User: Here are the sequences of an anti-sigma factor antagonist, possibly just one domain of it, and a nanobody designed against it.

Target: MAEQPAPREQLTATVTVHATVAHLHLSGELDMDTVPDVEAAVRTAFLGHPRIIIIEASALSFCDCAGLGALLRASRRITDTGGVFHLENPSPRLVRLAALTGTSAALGLAAPLSPPRQEPRVDAPAIGAGR

Starting nanobody: EVQLVESGGGLVQPGGSLRLSCAASGRAFDAPALGWFRQAPGKGRELVASITKNGRVTYYPDSVEGRFTISRDNAKRMVYLQMNSLRAEDTAVYYCAAGKRLRLESSFYYWGQGTQVTVSS

This is the structural model for those sequences.
Amino acid sequence: MAEQPAPREQLTATVTVHATVAHLHLSGELDMDTVPDVEAAVRTAFLGHPRIIIIEASALSFCDCAGLGALLRASRRITDTGGVFHLENPSPRLVRLAALTGTSAALGLAAPLSPPRQEPRVDAPAIGAGR
Amino acid sequence: EVQLVESGGGLVQPGGSLRLSCAASGRAFDAPALGWFRQAPGKGRELVASITKNGRVTYYPDSVEGRFTISRDNAKRMVYLQMNSLRAEDTAVYYCAAGKRLRLESSFYYWGQGTQVTVSS
């Protein structure tokens, strides 16, 4: 059965490893259709038994809740082994999505240095009610 | 019948570039992972790049990151390794391989015969 012909940004993932650090550079759109590619990249990273997972998101042009779920699963997997997860250079939209879903801390996005504030409760769970 | 045939090796100066090609036939091109390995004299075989069947996930070790790029052309059933900023330590026989996992050498079960790359001034 043919899908909609509209073009879709394909996700690509490049995995590189140095010592116990695995870097995953994500590019394109992370959604339900491309979550399997991120999962394959994460599996590839974990073959080396890393202590640190860094996901570089500067080229990640889109991420919805399914994509966020994949990132959270990667974070949980490394922290379950006592390791560390870093999400680098997330878009403002991804930061907002994590805030709205109460998952900023799991992605390492809580700022230890408080930026100039308009609302001191940026991490407040008021947005997640009603889902 | 499964065959992997490498080409494009040769002599190149430090700082130069070279593109290796691998013609893949049969089930080798449809394997979950395709990759390039190299083996320098007296050393073990080292994975230098790999790519998934759909072309979306790639892996590189730190030693070649930023200098080497793997790609595939499904219409031509070709796999390529673009090598830039070549160094003397890149001198090796380069092998095209097909297998199950991007990083696990033991999971690669089809191998080409290899092509020599020599980086020398």

Where do they meet?

Reply: The site spans a target strand, Thr12 to His18, and the face of a helix that includes Asp37, Ala41 and Thr44. The nanobody's CDR2 and nearby framework run along the strand, with CDR2 also touching the helix, while CDR3 sits near Thr44. Numbering is sequential along each chain and follows no antibody scheme. Every structure and every verdict on binding here comes from computation, with nothing measured.

User: Taking the starting nanobody as the working design, what does Y59I+L102Y do?

Reply: This mutant is predicted to impair binding severely. The binder's Tyr59 rests against target Val15 and Thr44, and its Leu102 against Thr44. With a smaller, branched side chain at 59 and a bulkier ring at 102, no reliable complex emerges. Either edit could be responsible.

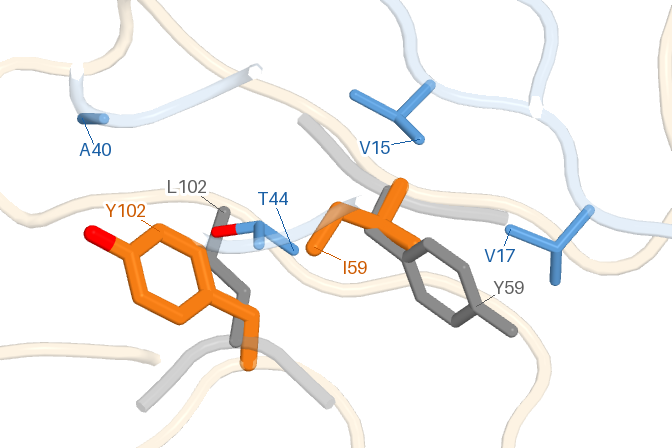
Y59I+L102Y near target Val15, Val17 and Thr44, with old side chains gray, new ones orange and target residues blue. Throughout, dashed lines are the polar contacts of just the one model drawn; the description keeps to bonds found in a majority of the models.

User: What about R103K?

Reply: Binding is predicted to be greatly impaired. The binder's Arg103 lies against target Thr44 and hydrogen-bonds to the backbone of Thr44 and Ala45. Lysine keeps the charge but lacks the broad guanidinium group that can bridge neighbouring carbonyls. That may be the problem, though the mutant's placement is too uncertain to show it.

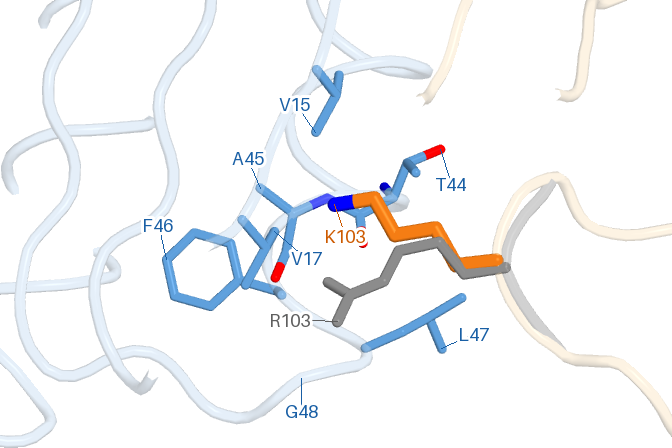
R103K overlaid on the earlier pose, near target Thr44, Ala45 and Leu47.

User: And R56E?

Reply: The edit is predicted to impair binding sharply. The binder's Arg56 forms a salt bridge with target Asp37, touches Gln10 and pairs its backbone with Ala13. Glutamate would put a negative charge beside Asp37, and repulsion plausibly explains why the mutant finds no dependable position.

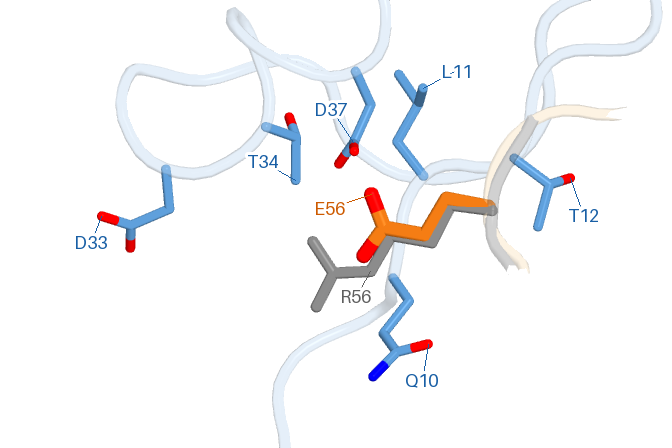
R56E overlaid on the earlier pose, near target Gln10, Thr34 and Asp37.

User: How does T58P fare?

Reply: It is predicted to impair binding heavily, leaving the complex ill defined. The binder's Thr58 makes backbone hydrogen bonds with target Ala13 and Val15, like adjacent strands in a sheet, and also bonds to Thr14. Proline has no amide hydrogen to donate and restricts the backbone, so it probably breaks this pairing.

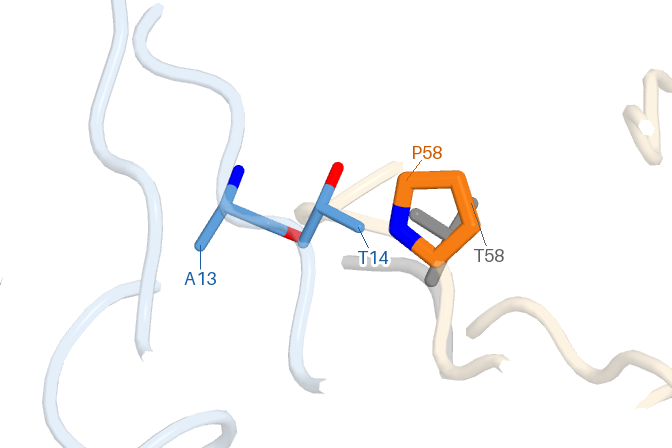
T58P overlaid on the earlier pose, beside target Ala13 and Thr14.

User: What happens with T58M?

Reply: This one is predicted to improve binding, and it becomes the working design. Met58 keeps the backbone bonds to target Ala13 and Val15 while giving up the bond to Thr14. The threonine hydroxyl therefore seems dispensable, although no new contact at 58 accounts for the gain.

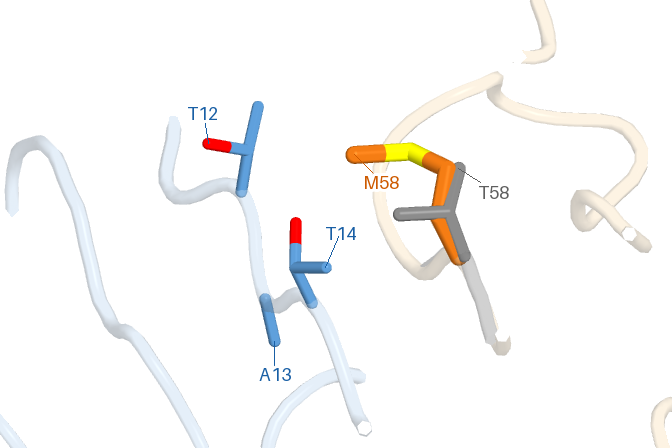
T58M beside target Thr12, Ala13 and Thr14.

User: With Met58 in place, what does V57E do?

Reply: A large impairment of binding is predicted. The binder's Val57 nestles against Asp37 and Ala41 on the target helix. Glutamate would push a longer, charged group into that space, next to another carboxylate, and the mutant cannot be placed with any confidence.

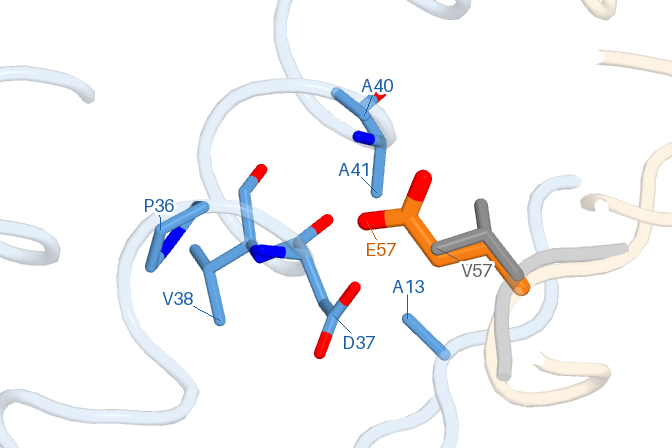
V57E overlaid on the earlier pose, near target Ala13, Asp37 and Ala41.

User: How about Y59F+E105R?

Reply: Together they are predicted to improve binding, and both join the working design. Phe59 covers target Val15, Val17 and Thr44, as Tyr59 does in the Met58 design. Neither glutamate nor arginine at binder position 105 holds a lasting contact. Removing the hydroxyl may suit this largely nonpolar patch, or the added positive charge may help near the target's acidic residues, but the two effects are not separated.

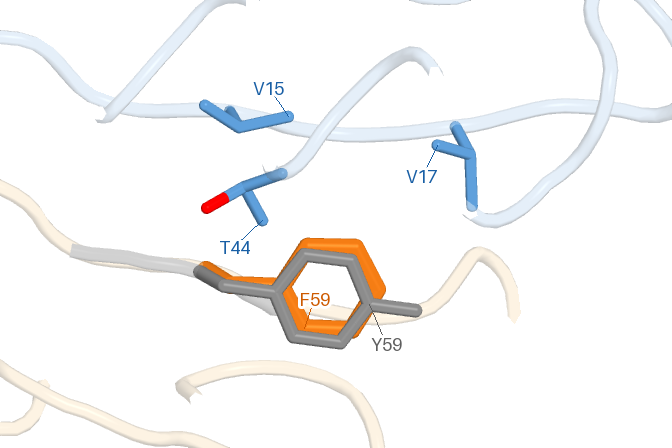
Y59F against target Val15, Val17 and Thr44.

User: And F59W?

Reply: Tryptophan is predicted to impair binding strongly. It still touches target Val15 and Thr44 but loses phenylalanine's contact with Val17. The larger ring presumably fits less well between strand and helix.

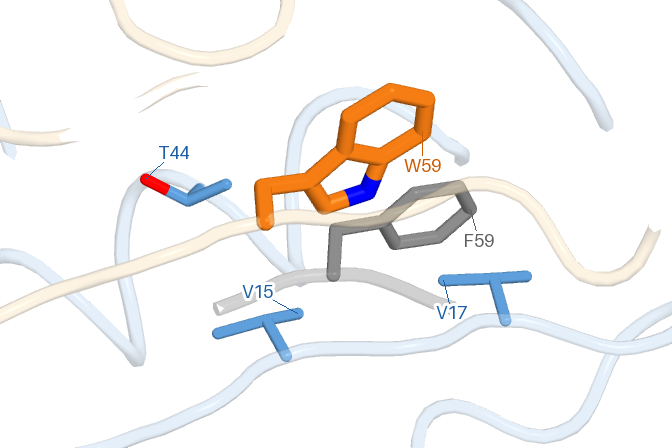
F59W near target Val15, Val17 and Thr44.

User: What comes of F59L+R103K?

Reply: The pair is predicted to impair binding badly. Leu59 touches the same target residues as Phe59. Lys103, however, keeps only the contact with target Leu47, losing arginine's contacts with Val17 and Thr44 and its bonds to the backbone of Thr44 and Ala45. The binder's Tyr60 also gains a backbone bond to Val17 and leaves Thr16. Given how R103K fares alone, lysine is the likelier cause, though leucine may contribute.

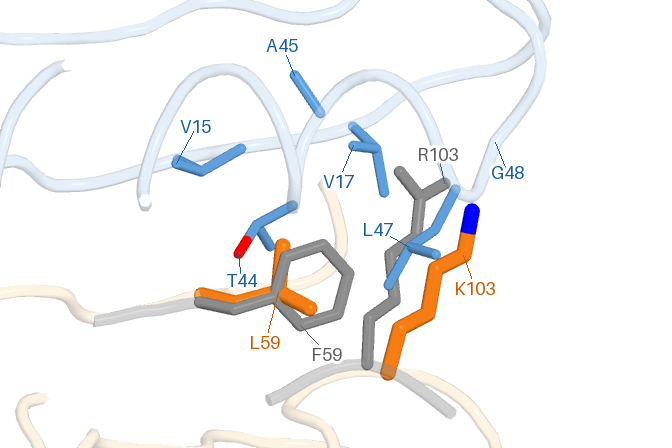
F59L+R103K near target Val15, Val17, Thr44 and Leu47.

User: What is the effect of N54A?

Reply: It is predicted to impair binding. The binder's Asn54 hydrogen-bonds to target Asp37, whereas alanine has no side-chain donor and makes no lasting contact. Asp37 seems to benefit from this neutral partner alongside the binder's Arg56.

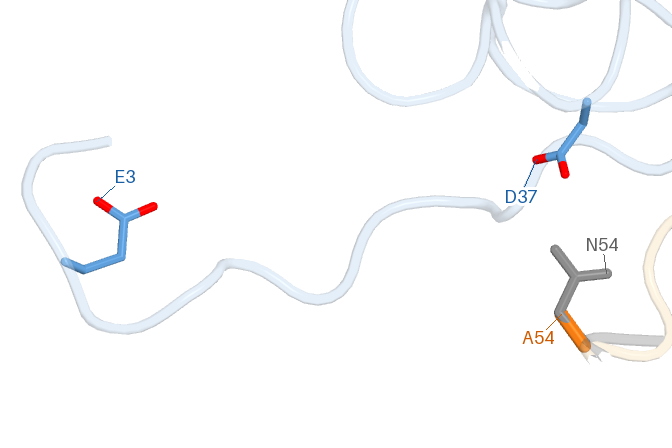
N54A near target Glu3 and Asp37.

User: And R101G?

Reply: The mutant is predicted to improve binding, so Gly101 enters the working design. Neither residue holds a persistent contact with the target, and elsewhere the binder's Glu65 stops resting on target Thr16. Glycine might let CDR3 settle more comfortably, but the contacts do not explain the result.

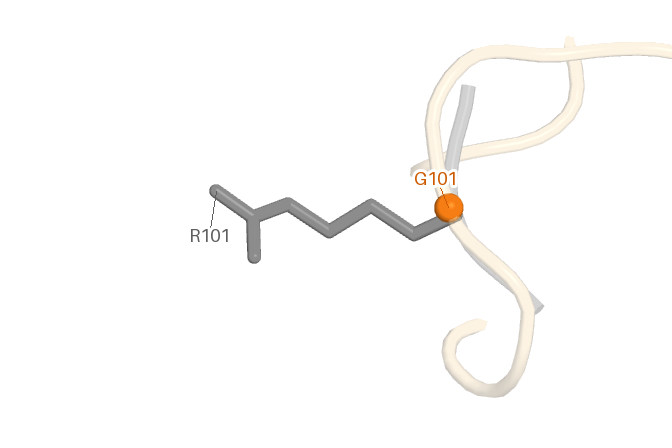
R101G, with no target residue close enough to be drawn.

User: What does R103S do?

Reply: Serine is predicted to impair binding. It only grazes target Thr44 and Leu47, and arginine's hydrogen bonds to the backbone of Thr44 and Ala45 disappear, although the binder's Glu65 regains contact with Thr16. Serine is probably too short to reach those carbonyls. Taken with lysine, this suggests that both arginine's length and its guanidinium matter.

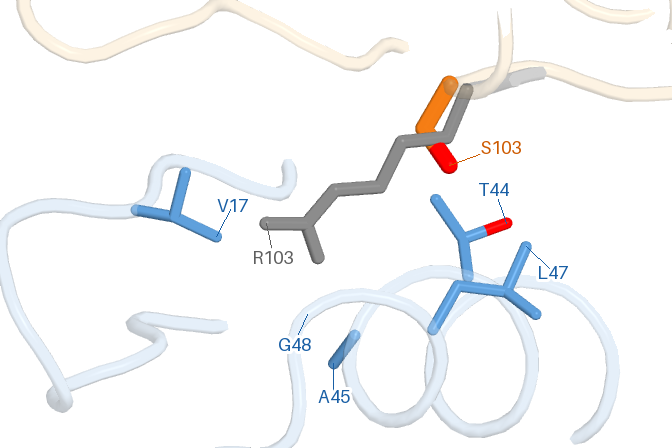
R103S near target Thr44, Ala45 and Leu47.

User: How does V57R+M58N turn out?

Reply: Binding is predicted to be severely impaired, with no trustworthy arrangement of the two proteins. Arginine may be too bulky for valine's place against target Asp37 and Ala41, even though its charge complements Asp37. Asparagine at 58 could in principle keep the backbone bonds to Ala13 and Val15, but it favors strands less than methionine does. Neither edit can be singled out.

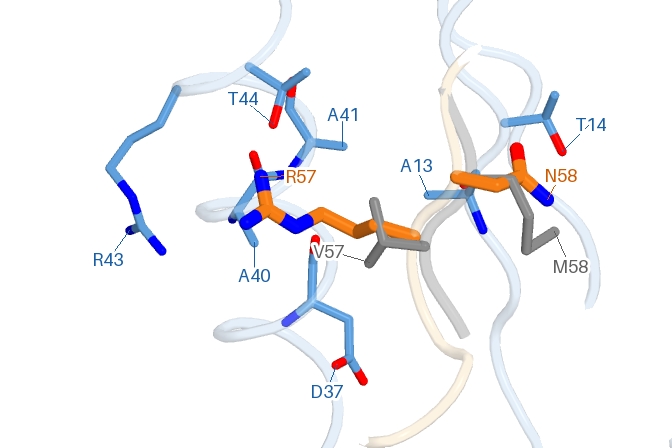
V57R+M58N overlaid on the earlier pose, near target Ala13, Thr14, Asp37 and Ala41.

User: What about F59Y+G99D?

Reply: These edits are predicted to impair binding greatly. Tyr59 keeps target Val15 and Thr44 but loses Val17. Binder position 99 has no stable contact before or after, yet Arg103 loses its bond to target Ala45, and the binder's Leu104 comes away from target Leu47. Aspartate may reshape CDR3, the hydroxyl may disturb the fit, or both.

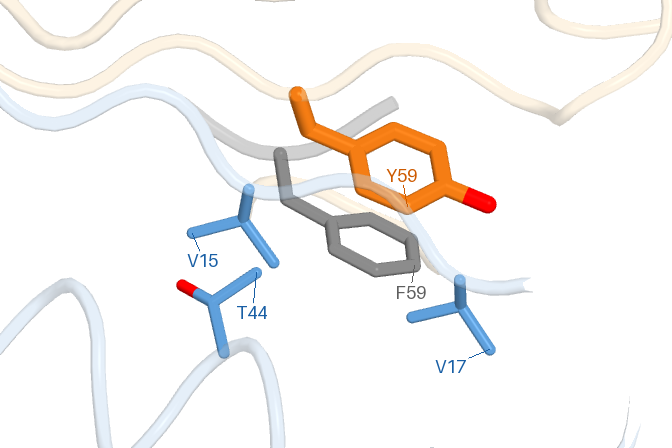
F59Y near target Val15, Val17 and Thr44.

User: And R56P?

Reply: Proline here is predicted to impair binding drastically, and the model settles on no convincing complex. It cannot make arginine's salt bridge to target Asp37, is unlikely to reach Gln10, and may distort the backbone that pairs with Ala13. As with glutamate, losing the positive charge is a plausible part of the cost.

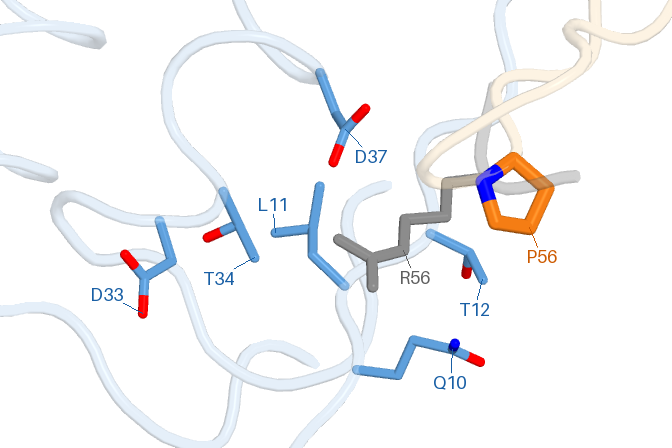
R56P overlaid on the earlier pose, near target Gln10, Thr34 and Asp37.

User: How does V57D fare?

Reply: It is predicted to impair binding by a wide margin, and its position on the target is uncertain. Aspartate is close to valine in size, so bulk is an unlikely cause. The spot against target Asp37 and Ala41 appears to disfavor charge, especially negative charge, which also fits the mutants carrying glutamate or arginine here.

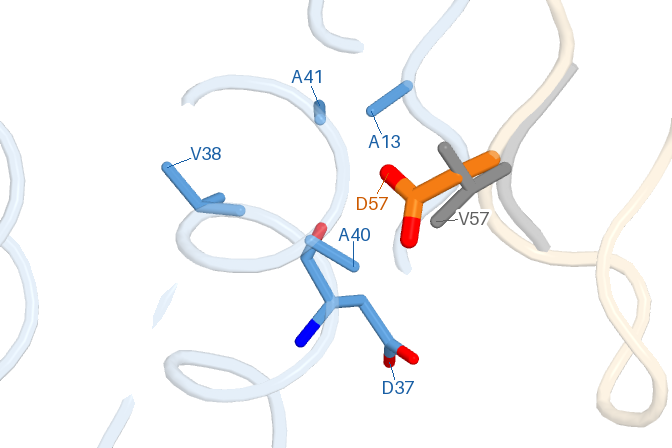
V57D overlaid on the earlier pose, near target Ala13, Asp37 and Ala41.

User: What happens with M58T+F59Y?

Reply: Restoring these starting residues is predicted to impair binding substantially. Thr58 keeps the backbone pairing and recovers its bond to target Thr14, while Tyr59 touches Val15, Val17 and Thr44 just as phenylalanine does. The contacts leave the decline unexplained, but it agrees with the earlier gains from T58M and from the mutant that introduces Phe59.

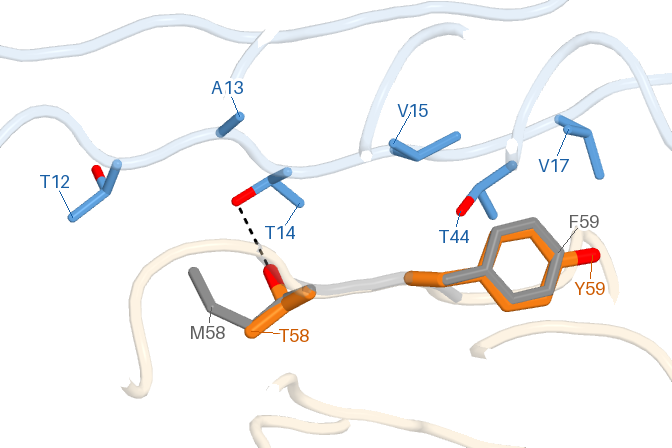
M58T+F59Y near target Ala13, Thr14, Val15, Val17 and Thr44.

User: And N54Y+L102Y?

Reply: This combination is predicted to impair binding severely. Tyr54 loses asparagine's bond to target Asp37 and gains no lasting contact. Tyr102 still leans on Thr44, as leucine does, and the binder's Glu65 picks up contact and a hydrogen bond with target Thr16. The missing Asp37 bond echoes N54A, but Tyr102 may share the blame.

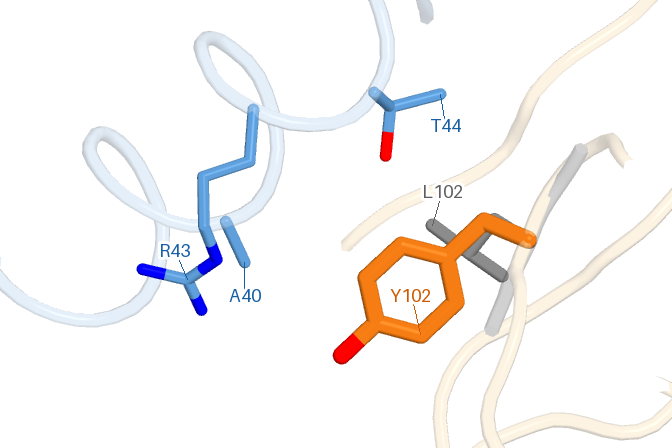
L102Y near target Ala40, Arg43 and Thr44.

User: Which design comes out best overall?

Reply: The working design carrying T58M+Y59F+R101G+E105R. It is predicted to improve binding greatly over the start, and its interface is modelled with confidence.

Final nanobody: EVQLVESGGGLVQPGGSLRLSCAASGRAFDAPALGWFRQAPGKGRELVASITKNGRVMFYPDSVEGRFTISRDNAKRMVYLQMNSLRAEDTAVYYCAAGKGLRLRSSFYYWGQGTQVTVSS

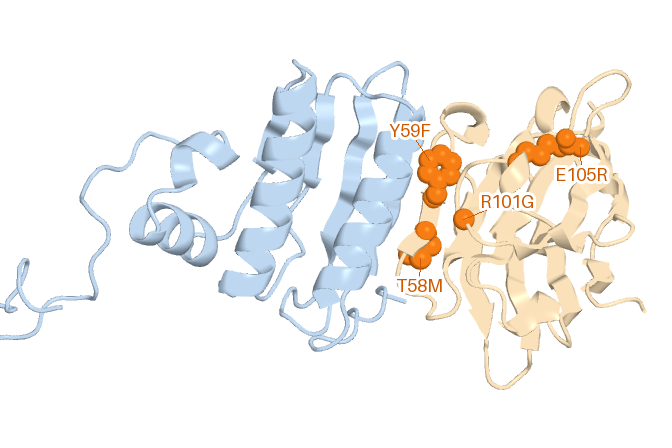
The whole final complex, with the target pale blue, the binder pale orange and the side chains that differ from the start as orange spheres.

User: So what does this target want from a binder?

Reply: The predictions favor a binder that pairs its backbone with the target strand at Ala13 and Val15, here through positions 56, 58 and 60. Methionine is preferred to threonine at 58. The binder's Tyr60 also rests on target Thr14 and Thr16, and its Asp62 bonds to His18, though neither is varied.

On the helix, target Asp37 is best met by a neutral hydrogen-bond donor at 54 and arginine at 56, with a small, nonpolar valine at 57. Phenylalanine at 59 suits the patch of Val15, Val17 and Thr44. Arginine at 103 reaches the backbone of Thr44 and Ala45, flanked by leucines that touch Thr44 and Leu47. Gly101 is favored without a direct contact, while Arg105 is supported only together with Phe59.

The predictions argue against proline at 56 or 58, acidic side chains at 56 or 57, tryptophan at 59, losing the Asp37 bond from 54, and replacing Arg103, even with lysine.